The target is a hemerythrin-like domain-containing protein from Rhodospirillales.

Target sequence: MAFIQWDKSFSVGTTALDADHRRLIEILNRIYDSWQIDPSKVELDQLFDELLDYTDGHFNREESKLAARDYADLAAHHAQHERLREMVMAFRARHLAGNKPDALTEDMAKFLKTWLMDHILVEDMKYKSLFTAQP

Starting nanobody, numbered sequentially along the chain: EVQLVESGGGLVQAGGSLRLFCAASGFPVSSYIMAWLRQAPGKRREWVALILRDGFTDYADSVKDRFTISRDNAKNTVSLQMNSLKPEDTAIYFCARVGKGRVDLWGQGTQVTVSS

Modelled complex:
Amino acid sequence: MAFIQWDKSFSVGTTALDADHRRLIEILNRIYDSWQIDPSKVELDQLFDELLDYTDGHFNREESKLAARDYADLAAHHAQHERLREMVMAFRARHLAGNKPDALTEDMAKFLKTWLMDHILVEDMKYKSLFTAQP
Amino acid sequence: EVQLVESGGGLVQAGGSLRLFCAASGFPVSSYIMAWLRQAPGKRREWVALILRDGFTDYADSVKDRFTISRDNAKNTVSLQMNSLKPEDTAIYFCARVGKGRVDLWGQGTQVTVSS
């Protein structure tokens, strides 16, 4: 059973953004699985690089699509993206400095799963009608 | 040139307080995640506190409720108020700038010594 399983309730009404969300979930699942097997593995640093790079790209694509549709809450949505990005960067810096390696998996997994679920299922769903109402 | 310069360290008795300052040159502190780390003799460097660009703060469990990180954008400084100091807080304290989830700029450090 994957750490996060995609299903239809995650859809925000566009194939492109749904594909981005699936890719983010895949990266999070790989981070979780790698930590469960061997938390000392060097590839966790590479997976965090991948997460940050993909998150940047996804947020830019999402905001561009919302801007093209004149989404009224775009500024608030952007602020939430900036907060998530900063929290991931701070979490990485804190845990890669070596304080408590065993705490990385539990705290990170809970933070990222909760934030991703809230972002997709609550905040991103607010714009779903922009893509389903105007085909 | 970009740099971080710490000050305010010294000798203090257990239970006392101390305020550290970090002066930044060459960039605005408001544009980066800023942090304090420390290194005790014979130990790994550990993070102590951080402050995000939007003002959110976070602390290591060992200093939570005793230390407060803050930022003064007008003076371009970051500070660390340390209260109820314990001998185990003895360390060199470093100011740091965080870019892309890594520390990318360090200060030279300031010594804090807490006597029992």
């Amino acid at each position: 059973m994957a750490f996060i399983q995609w299903d239809k309730s995650f859809s925000v009404g566009t194939t492109a953004l749904d594909a981005d969300h699936r890719r983010l979930i895949e990266i999070l699942n790989r981070i979780y699985d790698s930590w469960q097997i061997d938390p000392s593995k060097v590839e966790l640093d590479q997976l965090f690089d991948e997460l940050l790079d993909y998150t940047d790209g996804h947020f830019n694509r999402e905001e561009s699509k919302l801007a093209a549709r004149d989404y009224a809450d775009l500024a608030a949505h952007h602020a939430q993206h900036e907060r998530l990005r900063e929290m991931v960067m701070a979490f990485r810096a804190r845990h890669l400095a070596g304080n408590k390696p065993d705490a990385l998996t539990e705290d990170m997994a809970k933070f990222l799963k909760t934030w991703l679920m809230d972002h997709i299922l609550v905040e991103d769903m607010k714009y779903k009608s922009l893509f389903t109402a105007q085909p | 040139e970009v740099q971080l310069v710490e000050s305010g360290g010294g000798l203090v008795q257990a239970g006392g307080s101390l305020r550290l300052f970090c002066a930044a040159s060459g960039f605005p502190v408001s544009s980066y995640i800023m942090a304090w780390l420390r290194q005790a003799p014979g130990k790994r460097r550990e993070w102590v506190a951080l402050i995000l660009r939007d003002g959110f703060t976070d602390y290591a469990d060992s200093v939570k409720d005793r230390f407060t990180i803050s930022r003064d954008n007008a003076k371009n400084t970051v500070s660390l108020q340390m209260n109820s100091l314990k001998p185990e807080d003895t360390a060199i304290y470093f100011c740091a700038r965080v870019g892309k989830g890594r520390v990318d700029l360090w200060g030279q450090g300031t010594q804090v010594t807490v006597s029992s």

All structures and effects described here are computed, and none has been confirmed by experiment.

The first design gives the nanobody tyrosine in place of Arg53 and glutamine in place of Phe56, both in CDR2, and tryptophan in place of Gly101 in CDR3. Arg53 forms salt bridges with target Glu82 and Glu86, Phe56 rests against target Arg83, and Gly101 shares a backbone hydrogen bond with target Ala93. This variant is predicted to bind less favorably than the starting nanobody. It has no reliable placement on the target, and the loss cannot be assigned to any one substitution.

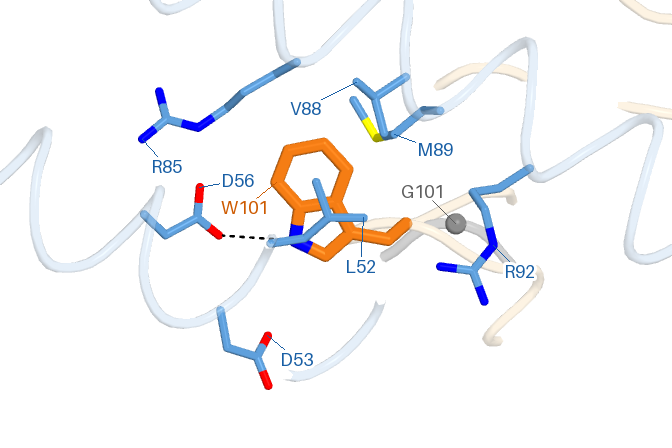
Tryptophan in place of Gly101 near target Arg85, Met89 and Arg92, with the old side chain gray, the new one orange and target residues blue. Only one of the repeated predictions is pictured each time, with dashes for its possible hydrogen bonds; some don't hold up in repeat predictions, and the text doesn't count them.

The next design has lysine in place of Leu52 and tyrosine in place of Asp54. In the starting nanobody, Leu52 lies against target Glu86, while Asp54 sits near that same acid and pairs with target Arg83. The predicted result is a loss in affinity. The binding mode becomes uncertain, possibly because tyrosine cannot supply the salt bridge or because lysine suits position 52 poorly.

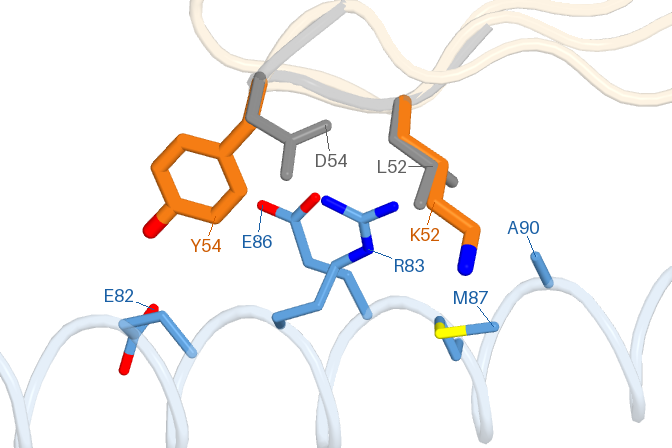
Lysine in place of Leu52 and tyrosine in place of Asp54, overlaid on the earlier pose near target Arg83, Glu86 and Met87.

Another design has glutamate in place of Lys100, a CDR3 residue that only grazes target Leu52, Met89 and Arg92. The substitution seems to help predicted binding greatly, and this becomes the best design so far. Glu100 merely brushes target Met89, so the gain may come from removing a positive charge near target Arg92. Contacts also shift elsewhere. Binder Leu52 and Phe56 now meet target Met87, and binder Asp54 moves away from target Glu86. On the other hand, binder Arg102 loses its salt bridge to target Asp49, and binder Asp61 approaches the like charge of target Asp107.

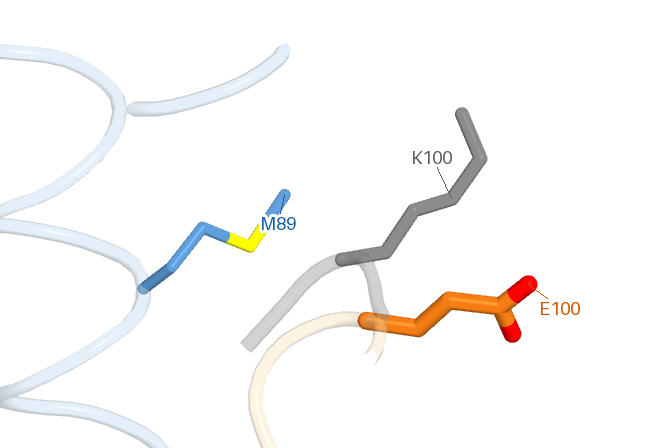
Glutamate in place of Lys100, with target Met89.

With Glu100 retained, CDR2 receives lysine in place of Leu50, asparagine in place of Arg53 and arginine in place of Phe56. Leu50 lightly touches target Met87 and Ala90, Arg53 pairs with target Glu86, and Phe56 covers target Arg83 and Met87. The modelled complex is far less favorable than that of the best design so far. No dependable pose emerges. Losing a salt bridge and bringing positive charges to a partly nonpolar patch beside target Arg83 may both contribute.

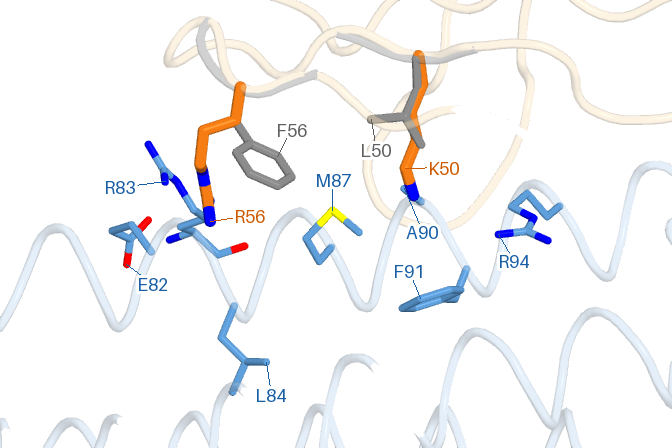
Lysine in place of Leu50 and arginine in place of Phe56, overlaid on the earlier pose near target Arg83, Met87 and Ala90.

A further design combines glycine in place of Leu52, asparagine in place of Asp54 and glutamate in place of Asp58. Leu52 contacts target Glu86 and Met87, Asp54 pairs with target Arg83, and Asp58 just reaches target Met87. The prediction points to a large loss in affinity. The nanobody's position is unresolved, plausibly because glycine removes the leucine's packing surface while asparagine removes the charge facing target Arg83.

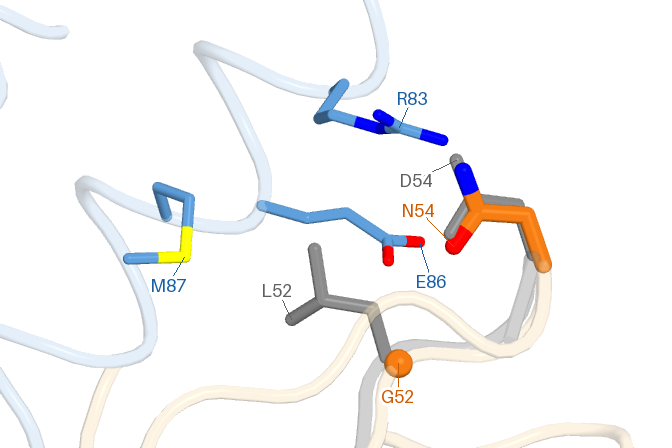
Asparagine in place of Asp54 and glycine in place of Leu52, overlaid on the earlier pose near target Arg83, Glu86 and Met87.

In CDR3, the next design has isoleucine in place of Val98, which rests on target Ala93, and lysine in place of Glu100, which skims target Met89. The pair seems to hurt predicted binding. Ile98 keeps the contact with target Ala93, but Lys100 and Arg102 of the binder both lie near target Arg92. Given the earlier result at position 100, the restored positive charge is the likelier cause.

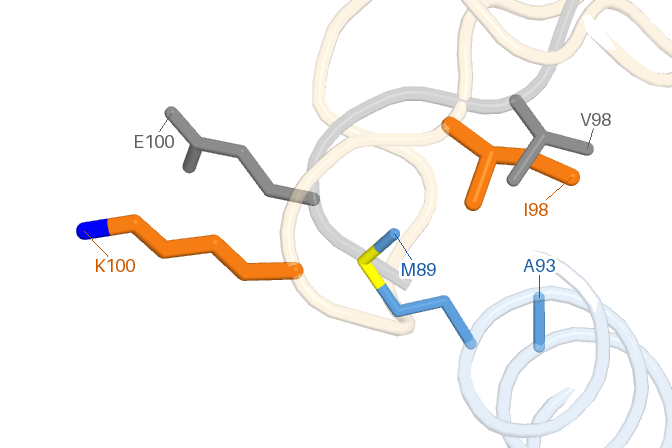
Isoleucine in place of Val98 and lysine in place of Glu100, with target Met89 and Ala93.

Isoleucine in place of Val98 is then paired with isoleucine in place of Arg102, which has only marginal contact with target Ala93 and Leu96. This variant is predicted to bind more favorably than the best design so far, and both substitutions carry forward. Ile98 lies against target Ala93, Ile102 meets target Leu96, and binder Phe56 extends to target Phe111. Better nonpolar packing is a plausible reason, although the substitutions' effects are not separated.

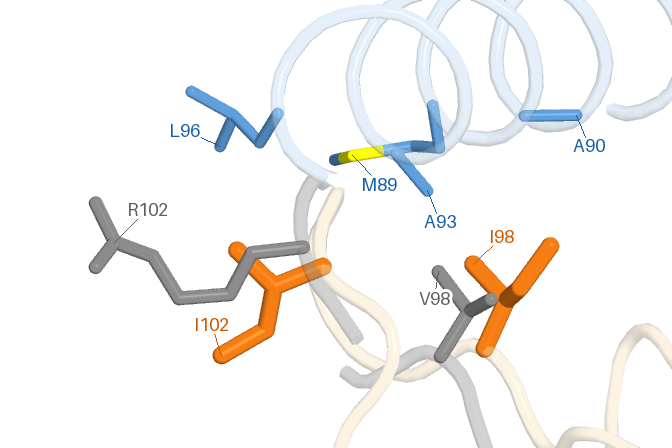
Isoleucine in place of both Val98 and Arg102, with target Met89, Ala90, Ala93 and Leu96.

The following design has only arginine in place of Leu52, which sits against target Glu86 and Met87. A large loss in affinity is expected. The model cannot settle on a binding mode. Although target Glu86 offers an opposite charge, the position probably needs a compact nonpolar side chain against target Met87, and arginine would also be near target Arg83.

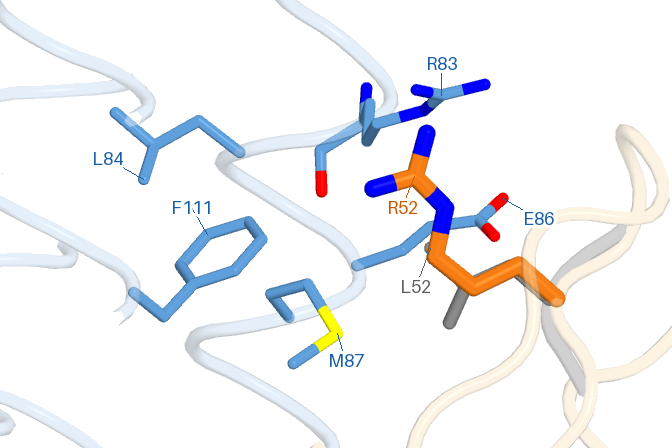
Arginine in place of Leu52, overlaid on the earlier pose near target Arg83, Glu86 and Met87.

Next come glutamine in place of Asp54, serine in place of Asp58 and tyrosine in place of Gly101. The original residues provide, respectively, the salt bridge to target Arg83, contact with target Met87 and the backbone hydrogen bond to target Ala93. The combination seems to hurt predicted binding badly. It leaves the pose uncertain, perhaps through the missing charge at position 54 or the added bulk at position 101.

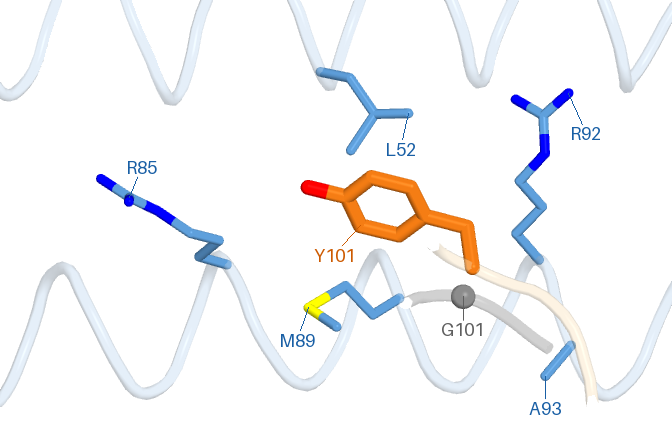
Tyrosine in place of Gly101, with target Arg85, Met89, Arg92 and Ala93.

Another design carries tryptophan in place of Leu52, valine in place of Phe56 and tyrosine in place of Glu100. Leu52 touches target Glu86 and Met87, Phe56 spans target Arg83, Met87 and Phe111, and Glu100 grazes target Met89. In simulations, the variant is predicted to bind far less favorably than the best design so far. No trustworthy placement is found. Tryptophan may crowd the site and valine may underfill it, while the favorable glutamate is also gone.

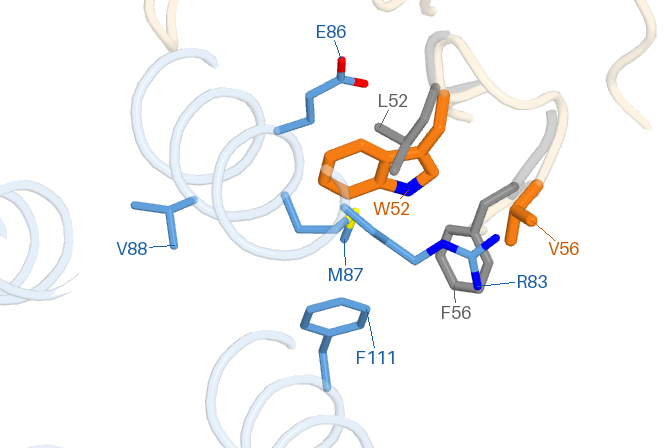
Tryptophan in place of Leu52 and valine in place of Phe56, overlaid on the earlier pose near target Arg83, Met87 and Phe111.

Histidine in place of Asp58, which contacts target Met87, is then tested alone. The prediction suggests no real difference in affinity, and the best design so far stands. His58 keeps that contact and adds a hydrogen bond to target Asp107, from which binder Asp61 moves away. These apparently favorable contacts do not explain the flat result.

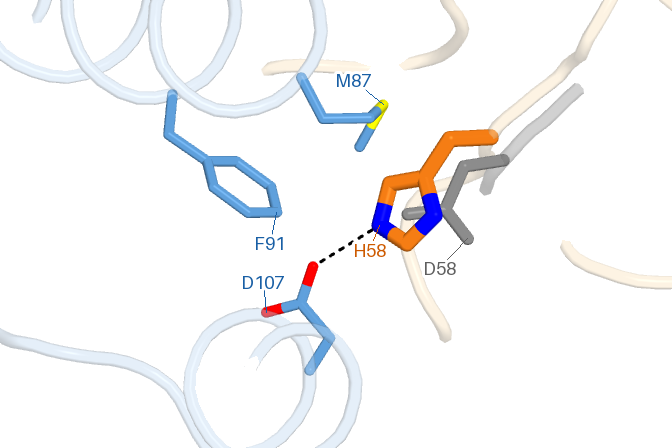
Histidine in place of Asp58, with target Met87, Phe91 and Asp107.

The next design has tyrosine in place of Ile98, the CDR3 residue resting on target Ala93. The substitution seems to hurt modelled binding severely. A clear pose is lost, which suggests that the space against this target helix accepts valine or isoleucine but not a large, polar-tipped ring.

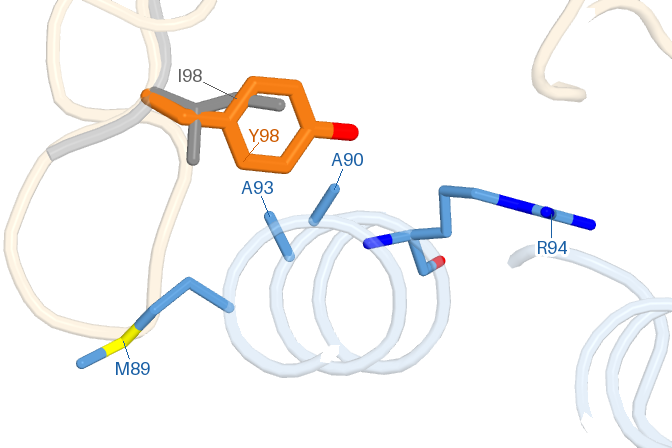
Tyrosine in place of Ile98, overlaid on the earlier pose near target Ala90, Ala93 and Arg94.

Histidine in place of Asp58 is now combined with threonine in place of Gly99 and arginine in place of Ile102. Asp58 contacts target Met87, Gly99 has no persistent partner, and Ile102 lies against target Leu96. This variant is predicted to bind more favorably and becomes the best design so far, with all three substitutions retained. His58 touches target Met87 and hydrogen-bonds to target Asp107. Thr99 makes no lasting target contact, and Arg102 reaches target Leu96 but lies near the like charge of target Arg92. Since histidine alone made little difference, the gain may involve the shape of CDR3 or the combination, but the contacts do not settle this.

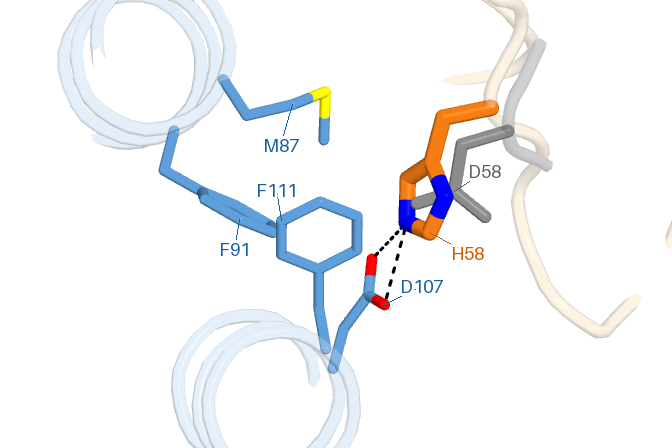
Histidine in place of Asp58, with target Met87, Phe91, Asp107 and Phe111.

A subsequent design has tyrosine in place of Asp54, aspartate in place of Phe56 and glutamine in place of Glu100. Asp54 pairs with target Arg83, Phe56 covers target Arg83, Met87 and Phe111, and Glu100 brushes target Met89 and Arg92. The computed outcome is a large loss in affinity. The binding mode is again undefined. An acid at position 56 apparently cannot make up for the combined removal of the aromatic packing and the original negative charges.

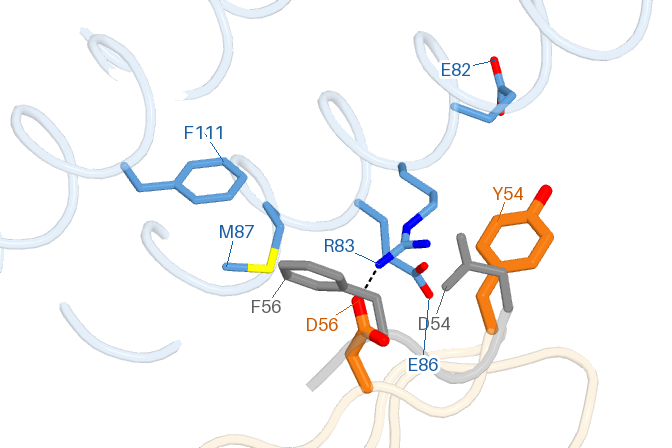
Aspartate in place of Phe56 and tyrosine in place of Asp54, with target Arg83, Glu86, Met87 and Phe111.

Tyrosine in place of Arg53 is next examined alone. Arg53 engages target Glu86 through packing, a backbone hydrogen bond and a salt bridge. The substitution seems to hurt predicted binding greatly. Tyr53 still lies against target Glu86, but both polar interactions disappear, suggesting that packing alone is not enough here.

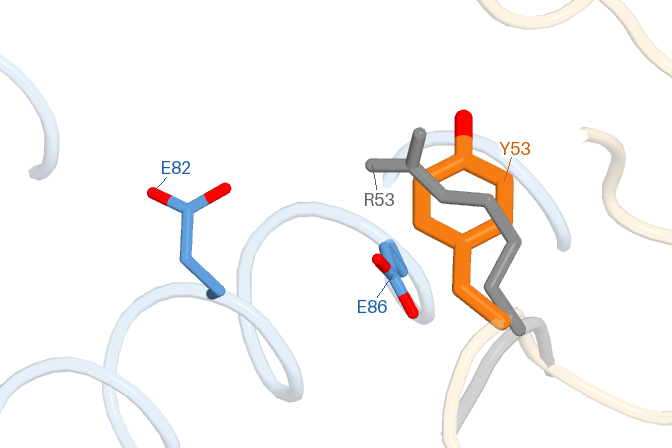
Tyrosine in place of Arg53, with target Glu82 and Glu86.

Another design has glutamate in place of both Asp54, the partner of target Arg83, and Gly101, whose backbone bonds to target Ala93. It is predicted to bind less favorably than the best design so far. Both interactions survive, and Glu101 adds a salt bridge to target Arg92 and contacts with target Leu52 and Met89. Binder His58 reaches target Phe111, while framework Arg45 loses its backbone hydrogen bond to target Asn99. The longer side chains may strain the fit, but the contacts give no clear explanation.

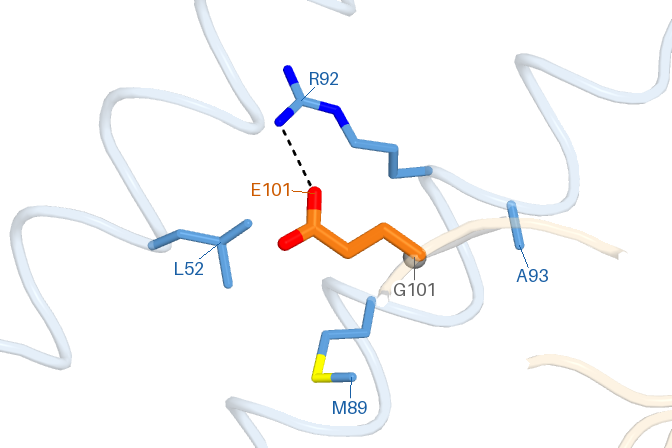
Glutamate in place of Gly101, with target Leu52, Met89, Arg92 and Ala93.

The next design has serine in place of Arg102, which touches target Leu96 and lies near target Arg92. Predicted affinity is probably unchanged, and the substitution is not kept. Ser102 only skims target Ala93 and Leu96, so relief of charge repulsion may offset the lost packing.

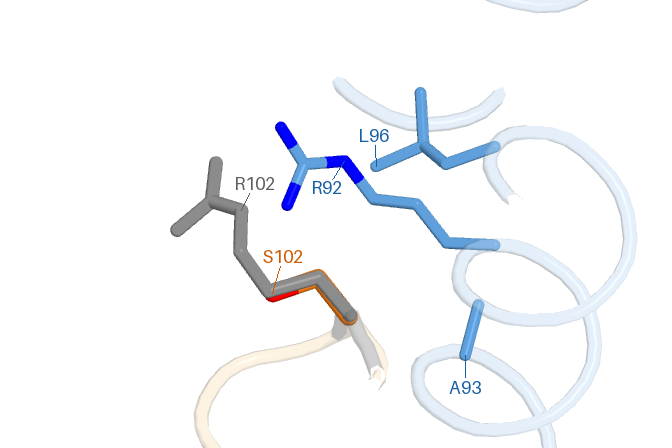
Serine in place of Arg102, with target Arg92, Ala93 and Leu96.

The best design overall differs from the starting nanobody at His58, Ile98, Thr99 and Glu100. It has a confidently modelled interface and is predicted to bind far more favorably than the start.

Final sequence: EVQLVESGGGLVQAGGSLRLFCAASGFPVSSYIMAWLRQAPGKRREWVALILRDGFTHYADSVKDRFTISRDNAKNTVSLQMNSLKPEDTAIYFCARITEGRVDLWGQGTQVTVSS

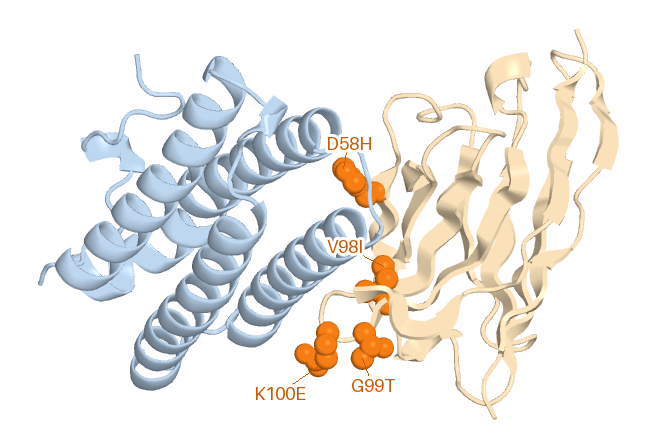
The final complex, with the target pale blue, the nanobody pale orange and the side chains that differ from the start as orange spheres.

The predictions favor a CDR2 that matches the charges on the target helix and covers the nonpolar patch beside them. Binder Arg53 pairs with target Glu86, Asp54 pairs with target Arg83, and Leu52 and Phe56 lie over target Met87, with the phenylalanine reaching target Phe111. Single substitutions support Arg53 and Leu52, whereas Asp54 and Phe56 were changed only in combinations, all of them unfavorable.

In CDR3, the predictions favor a branched aliphatic residue at position 98 against target Ala93, glutamate rather than lysine at position 100 and, less certainly, glycine at position 101. Positions 58 and 102 are more tolerant, and the role of Thr99 remains unresolved. The substitutions to avoid are those that remove the CDR2 salt bridges, put a positive charge at position 52 or 100, or place a bulky ring at position 98.